Target, excinuclease ABC subunit A: MIQSFRCKHTRLLFEGGYPPRFRGFKDTAIRKLTQLDAAQTLEFLRSPPGNQLGALKGDRKEQYSIRINSQFRLCFIWTNNGPTDVEIVDYHS

Starting nanobody: QVQLQESGGGLVQAGGSLRLSCAASGSTSRIIYAGWYRQAPGKQREFVAISTDRRIFYAGSVKGRFTISRDNAKNTVYLQMNSLEPEDTAVYYCNVLGNGGEYWGQGTQVTVSA

In silico complex, binder last:
Amino acid sequence: MIQSFRCKHTRLLFEGGYPPRFRGFKDTAIRKLTQLDAAQTLEFLRSPPGNQLGALKGDRKEQYSIRINSQFRLCFIWTNNGPTDVEIVDYHS
Amino acid sequence: QVQLQESGGGLVQAGGSLRLSCAASGSTSRIIYAGWYRQAPGKQREFVAISTDRRIFYAGSVKGRFTISRDNAKNTVYLQMNSLEPEDTAVYYCNVLGNGGEYWGQGTQVTVSA
């Protein structure tokens, strides 16, 4: 179960709002947030393979991500109580 | 491996109703989310509805006319489509996340005539 959000727009989307910045992928983001909220282990997030679950490096060391689309990822810290600091992040590059 | 089989598509006059079904075979006992997408010729696949344990979301164009539901005991997802319009003409795909992963059906054709 998601414990906290790092981004108010990500929290708003999860709570049933409609932040305009996520308009083009709202449905995919809702699916990924729903999976993340349901996850009881990190291993659950390896499926489907298109999630591309991975540990992050550099400034986001300690975090994991799963893919939303070619530009955006869902980032979080995994704890024993569930994911924290949940945020949709632009990874265009 | 889970397989999804859609049914209930067909030809209907504008203003009519159809009920789509999506049966999951070989699935686990838990559906985490289920949804419907559609694709009209020459267009991108678009979101129709998604059901989670917490909420149901609809595309704006179908809200009030379509209802998603599911029967977890039968591992089946439904889409009740009322007040159908020609713009609803598309191939409809079901989408399910279960404990074994995410799956997509092969699609069922819905055609709404004027």
């Amino acid at each position: 179960m998601i414990q906290s959000f790092r981004c108010k727009h990500t929290r708003l989307l999860f709570e049933g709002g409609y932040p305009p910045r996520f308009r083009g992928f709202k449905d995919t983001a809702i699916r990924k947030l729903t999976q993340l909220d349901a996850a009881q282990t990190l291993e659950f997030l390896r499926s489907p393979p298109g999630n591309q679950l991975g540990a992050l490096k550099g400034d986001r060391k300690e975090q994991y991500s799963i893919r939303i689309n070619s530009q955006f990822r869902l980032c979080f810290i995994w704890t024993n109580n569930g994911p924290t600091d949940v945020e949709i992040v632009d990874y265009h590059s | 491996q889970v397989q999804l089989q859609e049914s209930g598509g067909g030809l209907v006059q504008a203003g009519g109703s159809l009920r789509l079904s999506c049966a999951a075979s070989g699935s686990t006992s838990r559906i985490i989310y289920a949804g419907w997408y559609r694709q009209a010729p020459g267009k991108q696949r678009e979101f129709v509805a998604i059901s989670t344990d917490r909420r149901i979301f609809y595309a704006g164009s179908v809200k009030g006319r379509f209802t998603i539901s599911r029967d977890n005991a039968k591992n089946t997802v439904y889409l009740q489509m009322n007040s159908l319009e020609p713009e609803d003409t598309a191939v409809y795909y079901c989408n399910v996340l279960g404990n074994g992963g995410e799956y997509w059906g092969q699609g069922t054709q819905v055609t709404v005539s004027a």

The site is largely helical. It offers the target's charged Asp27, Arg31 and Asp37, polar Thr34 and Gln35, and nonpolar Phe14, Ile30, Ala38 and Phe44, with Gly16, Ser47 and Pro48 in loops. Edits are always to the binder, which is numbered sequentially. All structures and outcomes here are computed predictions, not measurements.

## Trial 1

What do T52I and R55K in CDR2 do?

Result: The variant is far inferior to the start by the score. Originally, binder Thr52 rests on target Thr34, and binder Arg55 hydrogen-bonds to the target's Glu15 backbone. No reliable placement emerges afterward, and neither edit can be singled out.

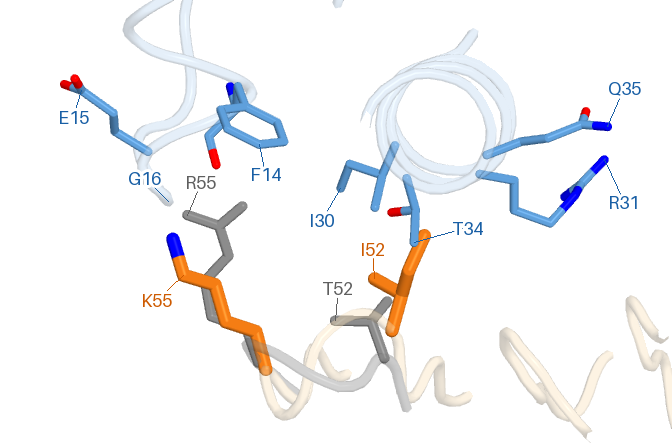
R55K and T52I near target Glu15 and Thr34, with old side chains gray, new ones orange and target residues blue. Dashes in these pictures mark polar contacts in a single prediction; the discussion ignores those that don't recur across predictions.

## Trial 2

How do Y33F, T52A and E102D fare?

Result: By the score, they are far inferior. They remove two hydroxyls near target Thr34 and shorten the acid paired with target Arg31. The new contacts are uncertain.

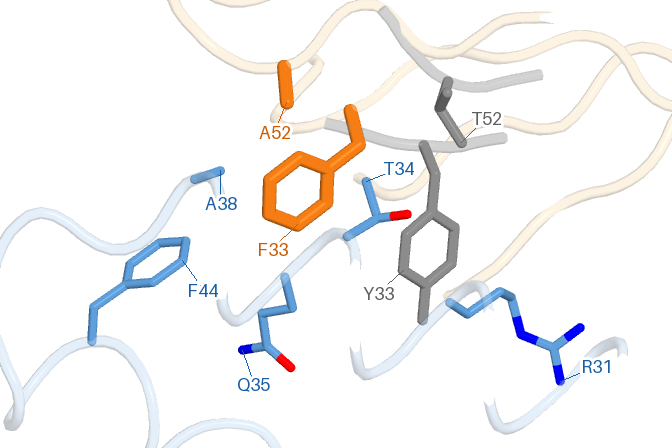
Y33F and T52A with target Arg31, Thr34 and Gln35.

## Trial 3

What follows from N99V in CDR3?

Result: This edit alone is far inferior by the score, leaving the binder's placement unclear. Binder Asn99 only grazes target Phe44, so branched valine may be disturbing the loop's shape.

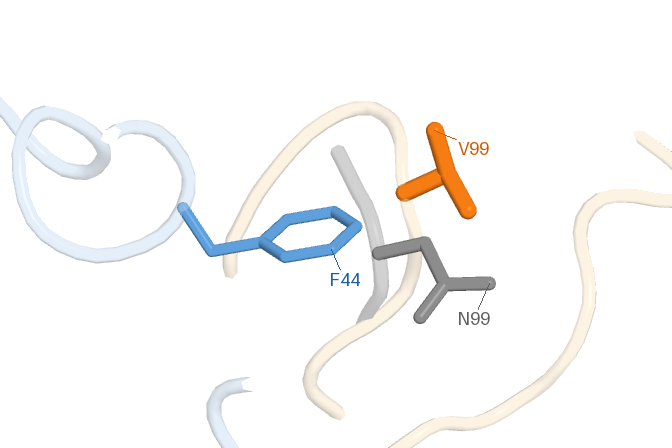
N99V with target Phe44.

## Trial 4

What about Y33F, F57M and L97R?

Result: The combination scores as far inferior. The original side chains meet target Arg31 and Thr34, Ile30, and Gln35, respectively. With no dependable new arrangement, the cause stays open.

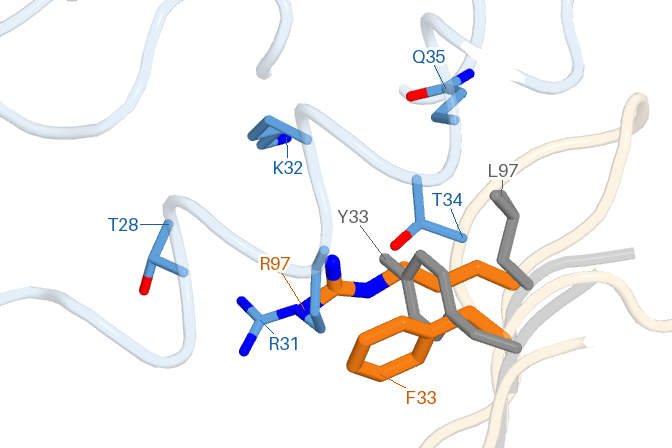
L97R and Y33F with target Arg31, Thr34 and Gln35.

## Trial 5

How do R30K, N99E and G100A compare?

Result: They are far inferior by the score, with no settled placement. None of the replaced residues does more than brush the target, so contacts do not explain the drop.

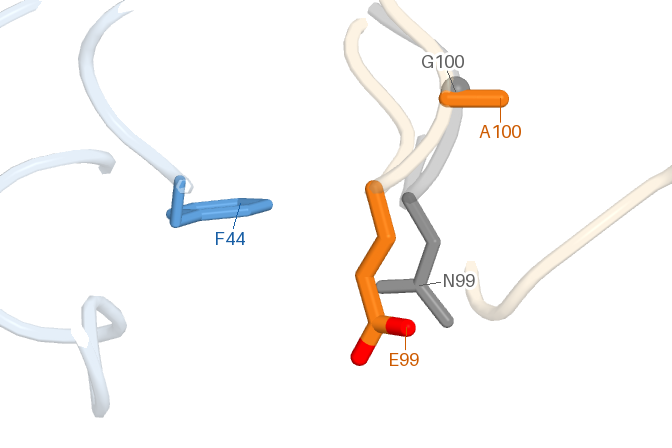
N99E and G100A with target Phe44.

## Trial 6

What does G98I do?

Result: The score marks it far inferior. Binder Gly98 lightly touches target Phe44, and the variant cannot be placed reliably. Isoleucine branches next to the backbone, which may restrict CDR3.

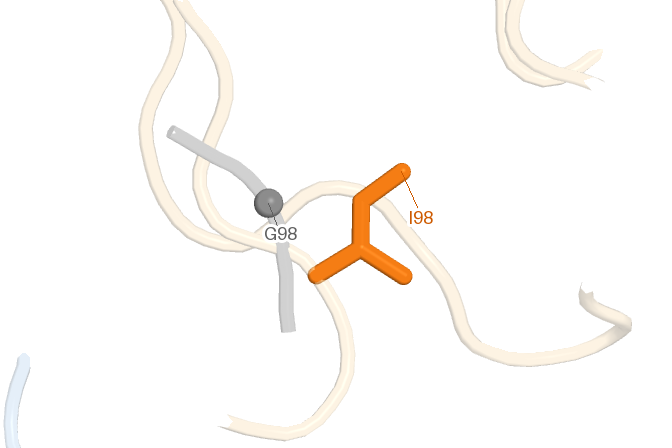
G98I, with no target residue near enough to draw.

## Trial 7

What happens with Y33E, G98L and E102D?

Result: This design is far inferior by the score, and its contacts are unresolved. Losing the ring that lies against target Arg31 and Thr34 is one possible cause.

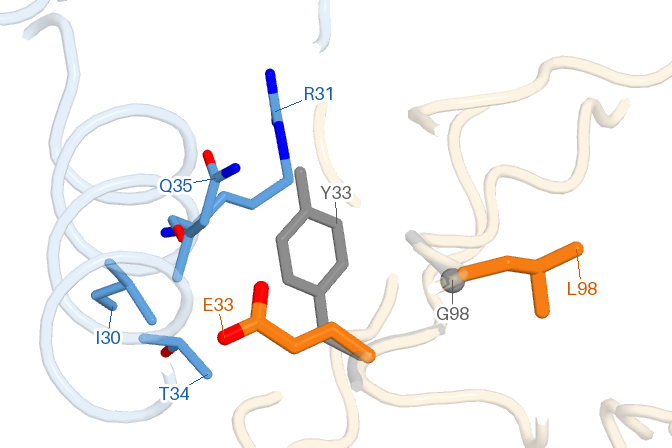
Y33E and G98L with target Arg31 and Thr34.

## Trial 8

How do Y33Q, I50Y and G101Y perform?

Result: They prove far inferior by the score. Binder Tyr33 and Ile50 both lean on target Arg31. Shrinking one and enlarging the other may spoil that fit, though no trustworthy structure shows it.

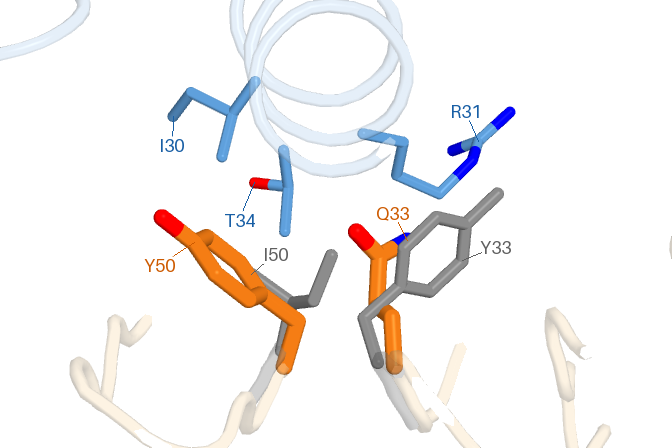
Y33Q and I50Y with target Ile30, Arg31 and Thr34.

## Trial 9

What comes of I32E, G98F and N99Y?

Result: The variant scores as far inferior and lacks a clear placement. Binder Ile32 sits against target Ala38 and Phe44, a nonpolar patch that probably suits a charge poorly, but the CDR3 edits may also contribute.

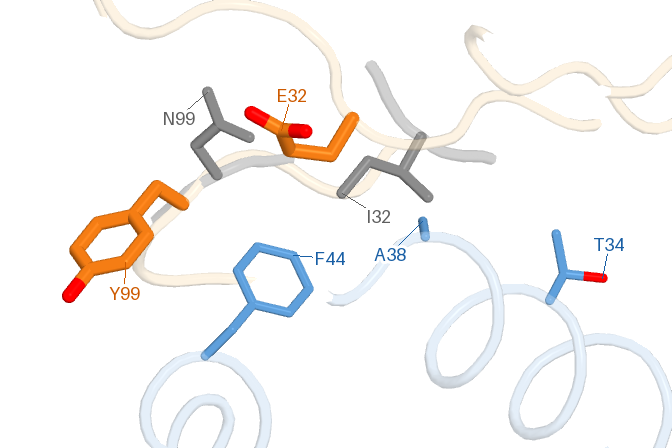
I32E and N99Y with target Ala38 and Phe44.

## Trial 10

What about R30S, R54S and N99G?

Result: By the score, the set is far inferior. Its contacts are uncertain, but serine cannot reproduce binder Arg54's salt bridge to target Asp37, a plausible part of the loss.

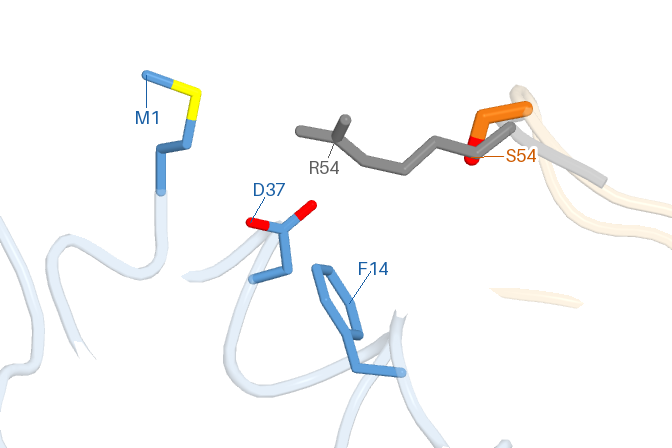
R54S with target Met1, Phe14 and Asp37.

## Trial 11

How do I32N and F57S fare?

Result: The pair is far inferior by the score, without a reliable placement. Small polar groups replace nonpolar ones that covered target Ala38, Phe44 and Ile30, probably sacrificing hydrophobic contact.

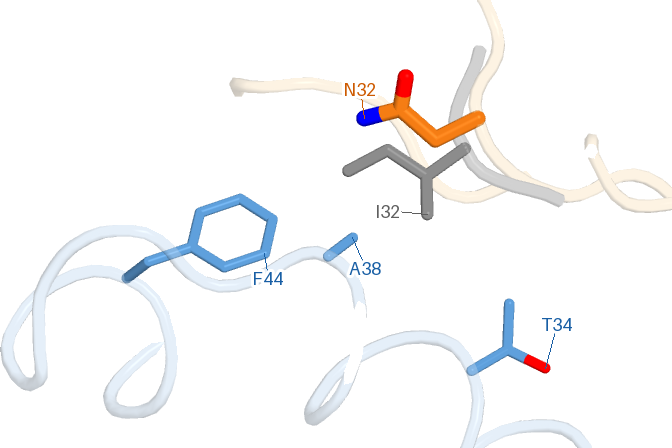
I32N with target Ala38 and Phe44.

## Trial 12

What does F57L in CDR2 do?

Result: It is superior by the score and replaces the start as the current lead. The binder shifts, and its Leu57 meets target Gly16, whereas phenylalanine met Ile30. Binder Phe47 moves from target Asp27 to Ile30, while binder Tyr37 loses its hydrogen bonds to target Asp27 and Arg31. A smaller nonpolar side chain may let the binder seat better.

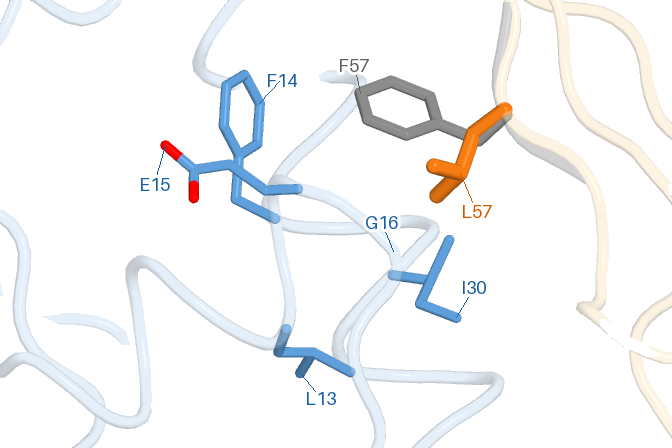
F57L with target Gly16 and Ile30.

## Trial 13

What does L97R do on its own?

Result: It scores as inferior to the current lead. Leucine's contact with target Gln35 gives way to arginine lying on target Phe44 and hydrogen-bonding to the Phe44 and Ser47 backbone. Packing lost elsewhere, at target Asp27, Ile30 and Arg31, may outweigh this.

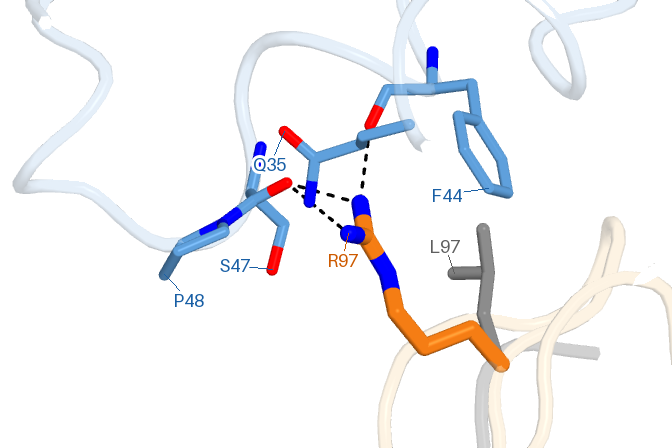
L97R with target Gln35, Phe44 and Ser47.

## Trial 14

How do T52S and N99S compare?

Result: Superior by the score, both join the current lead. Like their predecessors, the serines only skim the target, at Thr34 and Ser47 respectively. The benefit may be indirect: binder Tyr37 regains its hydrogen bond to target Arg31, although binder Arg55 loses a salt bridge to target Asp37.

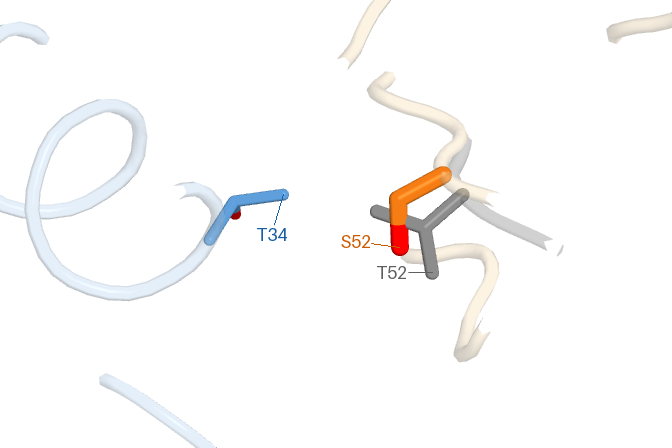
T52S with target Thr34.

## Trial 15

What follows from T28S, I32V and L97R?

Result: The score puts this variant far inferior to the current lead. Beforehand, binder Ile32 touches target Phe44, binder Leu97 touches target Gln35 and Pro48, and binder Thr28 has no lasting contact. No dependable structure explains the fall.

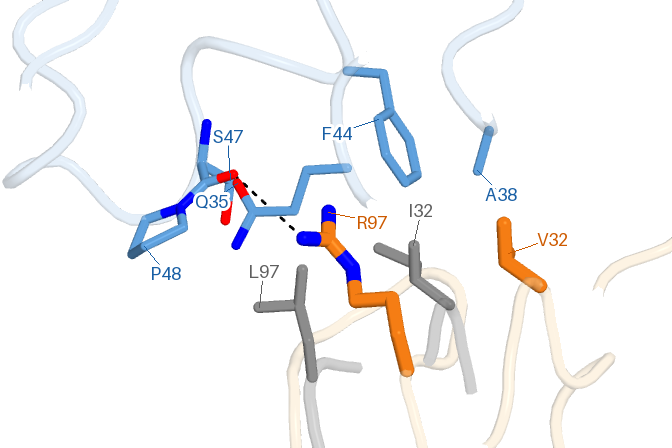
L97R and I32V with target Gln35, Phe44 and Pro48.

## Trial 16

What happens with I50L, A59K and E102G?

Result: They are inferior by the score, and the binder sits differently. Its Ile50 spanned target Ile30, Arg31 and Thr34, but leucine reaches only Arg31. Glycine forfeits the salt bridge to that arginine, and lysine finds no steady partner.

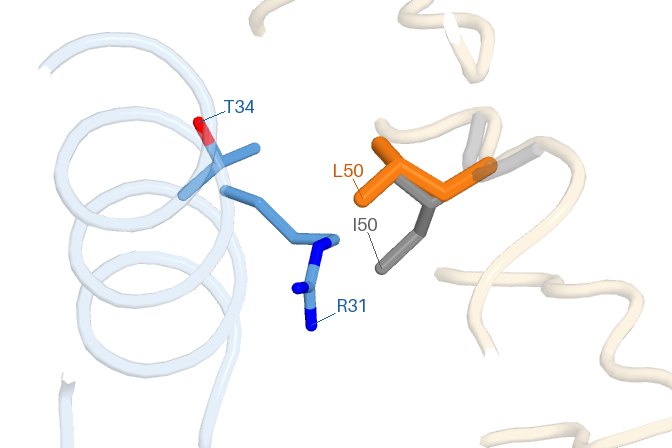
I50L with target Arg31 and Thr34.

## Trial 17

How do I32V, L97R and G98M perform?

Result: The design is superior by the score and becomes the current lead. Binder Val32 keeps contact with target Phe44, which binder Met98 merely grazes. Arginine trades leucine's contacts for packing against target Phe44 and backbone hydrogen bonds at Phe44 and Ser47. Binder Tyr33 gains a hydrogen bond to target Gln35, and binder Arg45 pairs with target Asp27, though some contact with target Ile30 and Arg31 is lost. Compared with trial 15, adding G98M, omitting T28S or both make the difference.

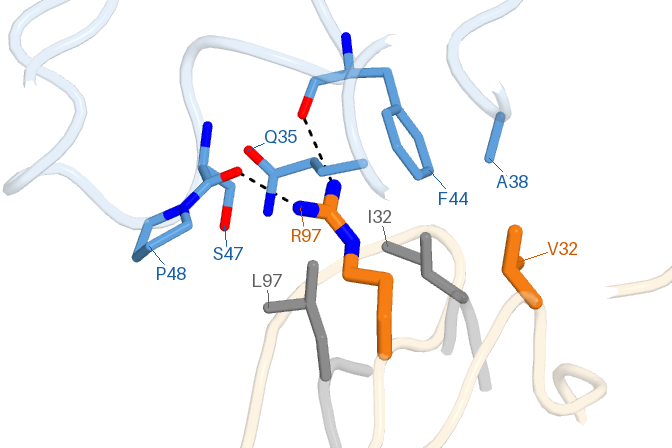
L97R and I32V with target Phe44 and Ser47.

## Trial 18

What does the reversal R97L do?

Result: It is inferior by the score, so arginine stays. Leucine returns to target Gln35 and Pro48, and its side chain cannot donate hydrogen bonds. The new polar links to target Gln35 and Asp27 also vanish. Arginine therefore helps here, although trial 13 shows that its value depends on other residues.

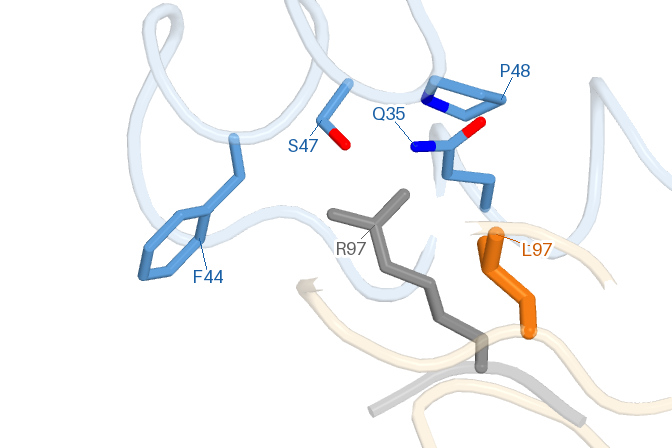
R97L with target Gln35, Phe44, Ser47 and Pro48.

## What this target wants

The best design, from trial 17, carries I32V, T52S, F57L, L97R, G98M and N99S. It is far superior to the start by the score, and its interface is predicted with confidence.

Final sequence: QVQLQESGGGLVQAGGSLRLSCAASGSTSRIVYAGWYRQAPGKQREFVAISSDRRILYAGSVKGRFTISRDNAKNTVYLQMNSLEPEDTAVYYCNVRMSGGEYWGQGTQVTVSA

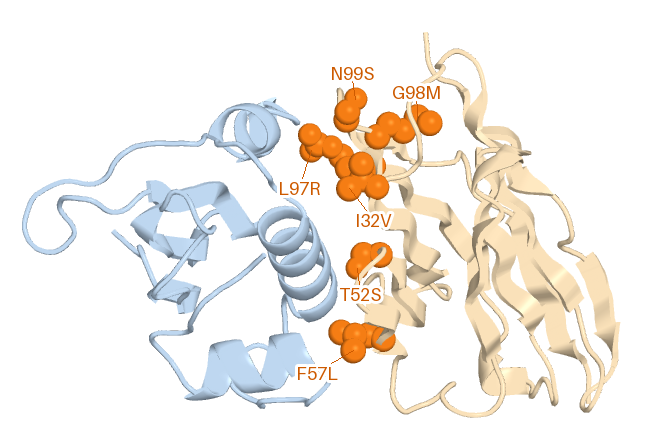
The final complex, with the target pale blue, the binder pale orange and side chains changed from the start as orange spheres.

The predictions favor a binder with complementary charges: its Arg45, Arg54 and Glu102 face target Asp27, Asp37 and Arg31. They favor nonpolar side chains at binder positions 32, 50 and 57, against target Phe44, Thr34 and Gly16, and retain binder Tyr33 beside target Thr34 and Gln35. Of these positions, only 57 is tested alone, and leucine beats phenylalanine. Binder Arg97, reaching the target backbone at Phe44 and Ser47, is favored in the company of the other retained edits.

The predictions disfavor isoleucine at binder position 98 and valine at 99, at least in the starting design. More tentatively, since those edits come in groups, they argue against polar replacements at 32 and against giving up the salt bridges at 54 and 102.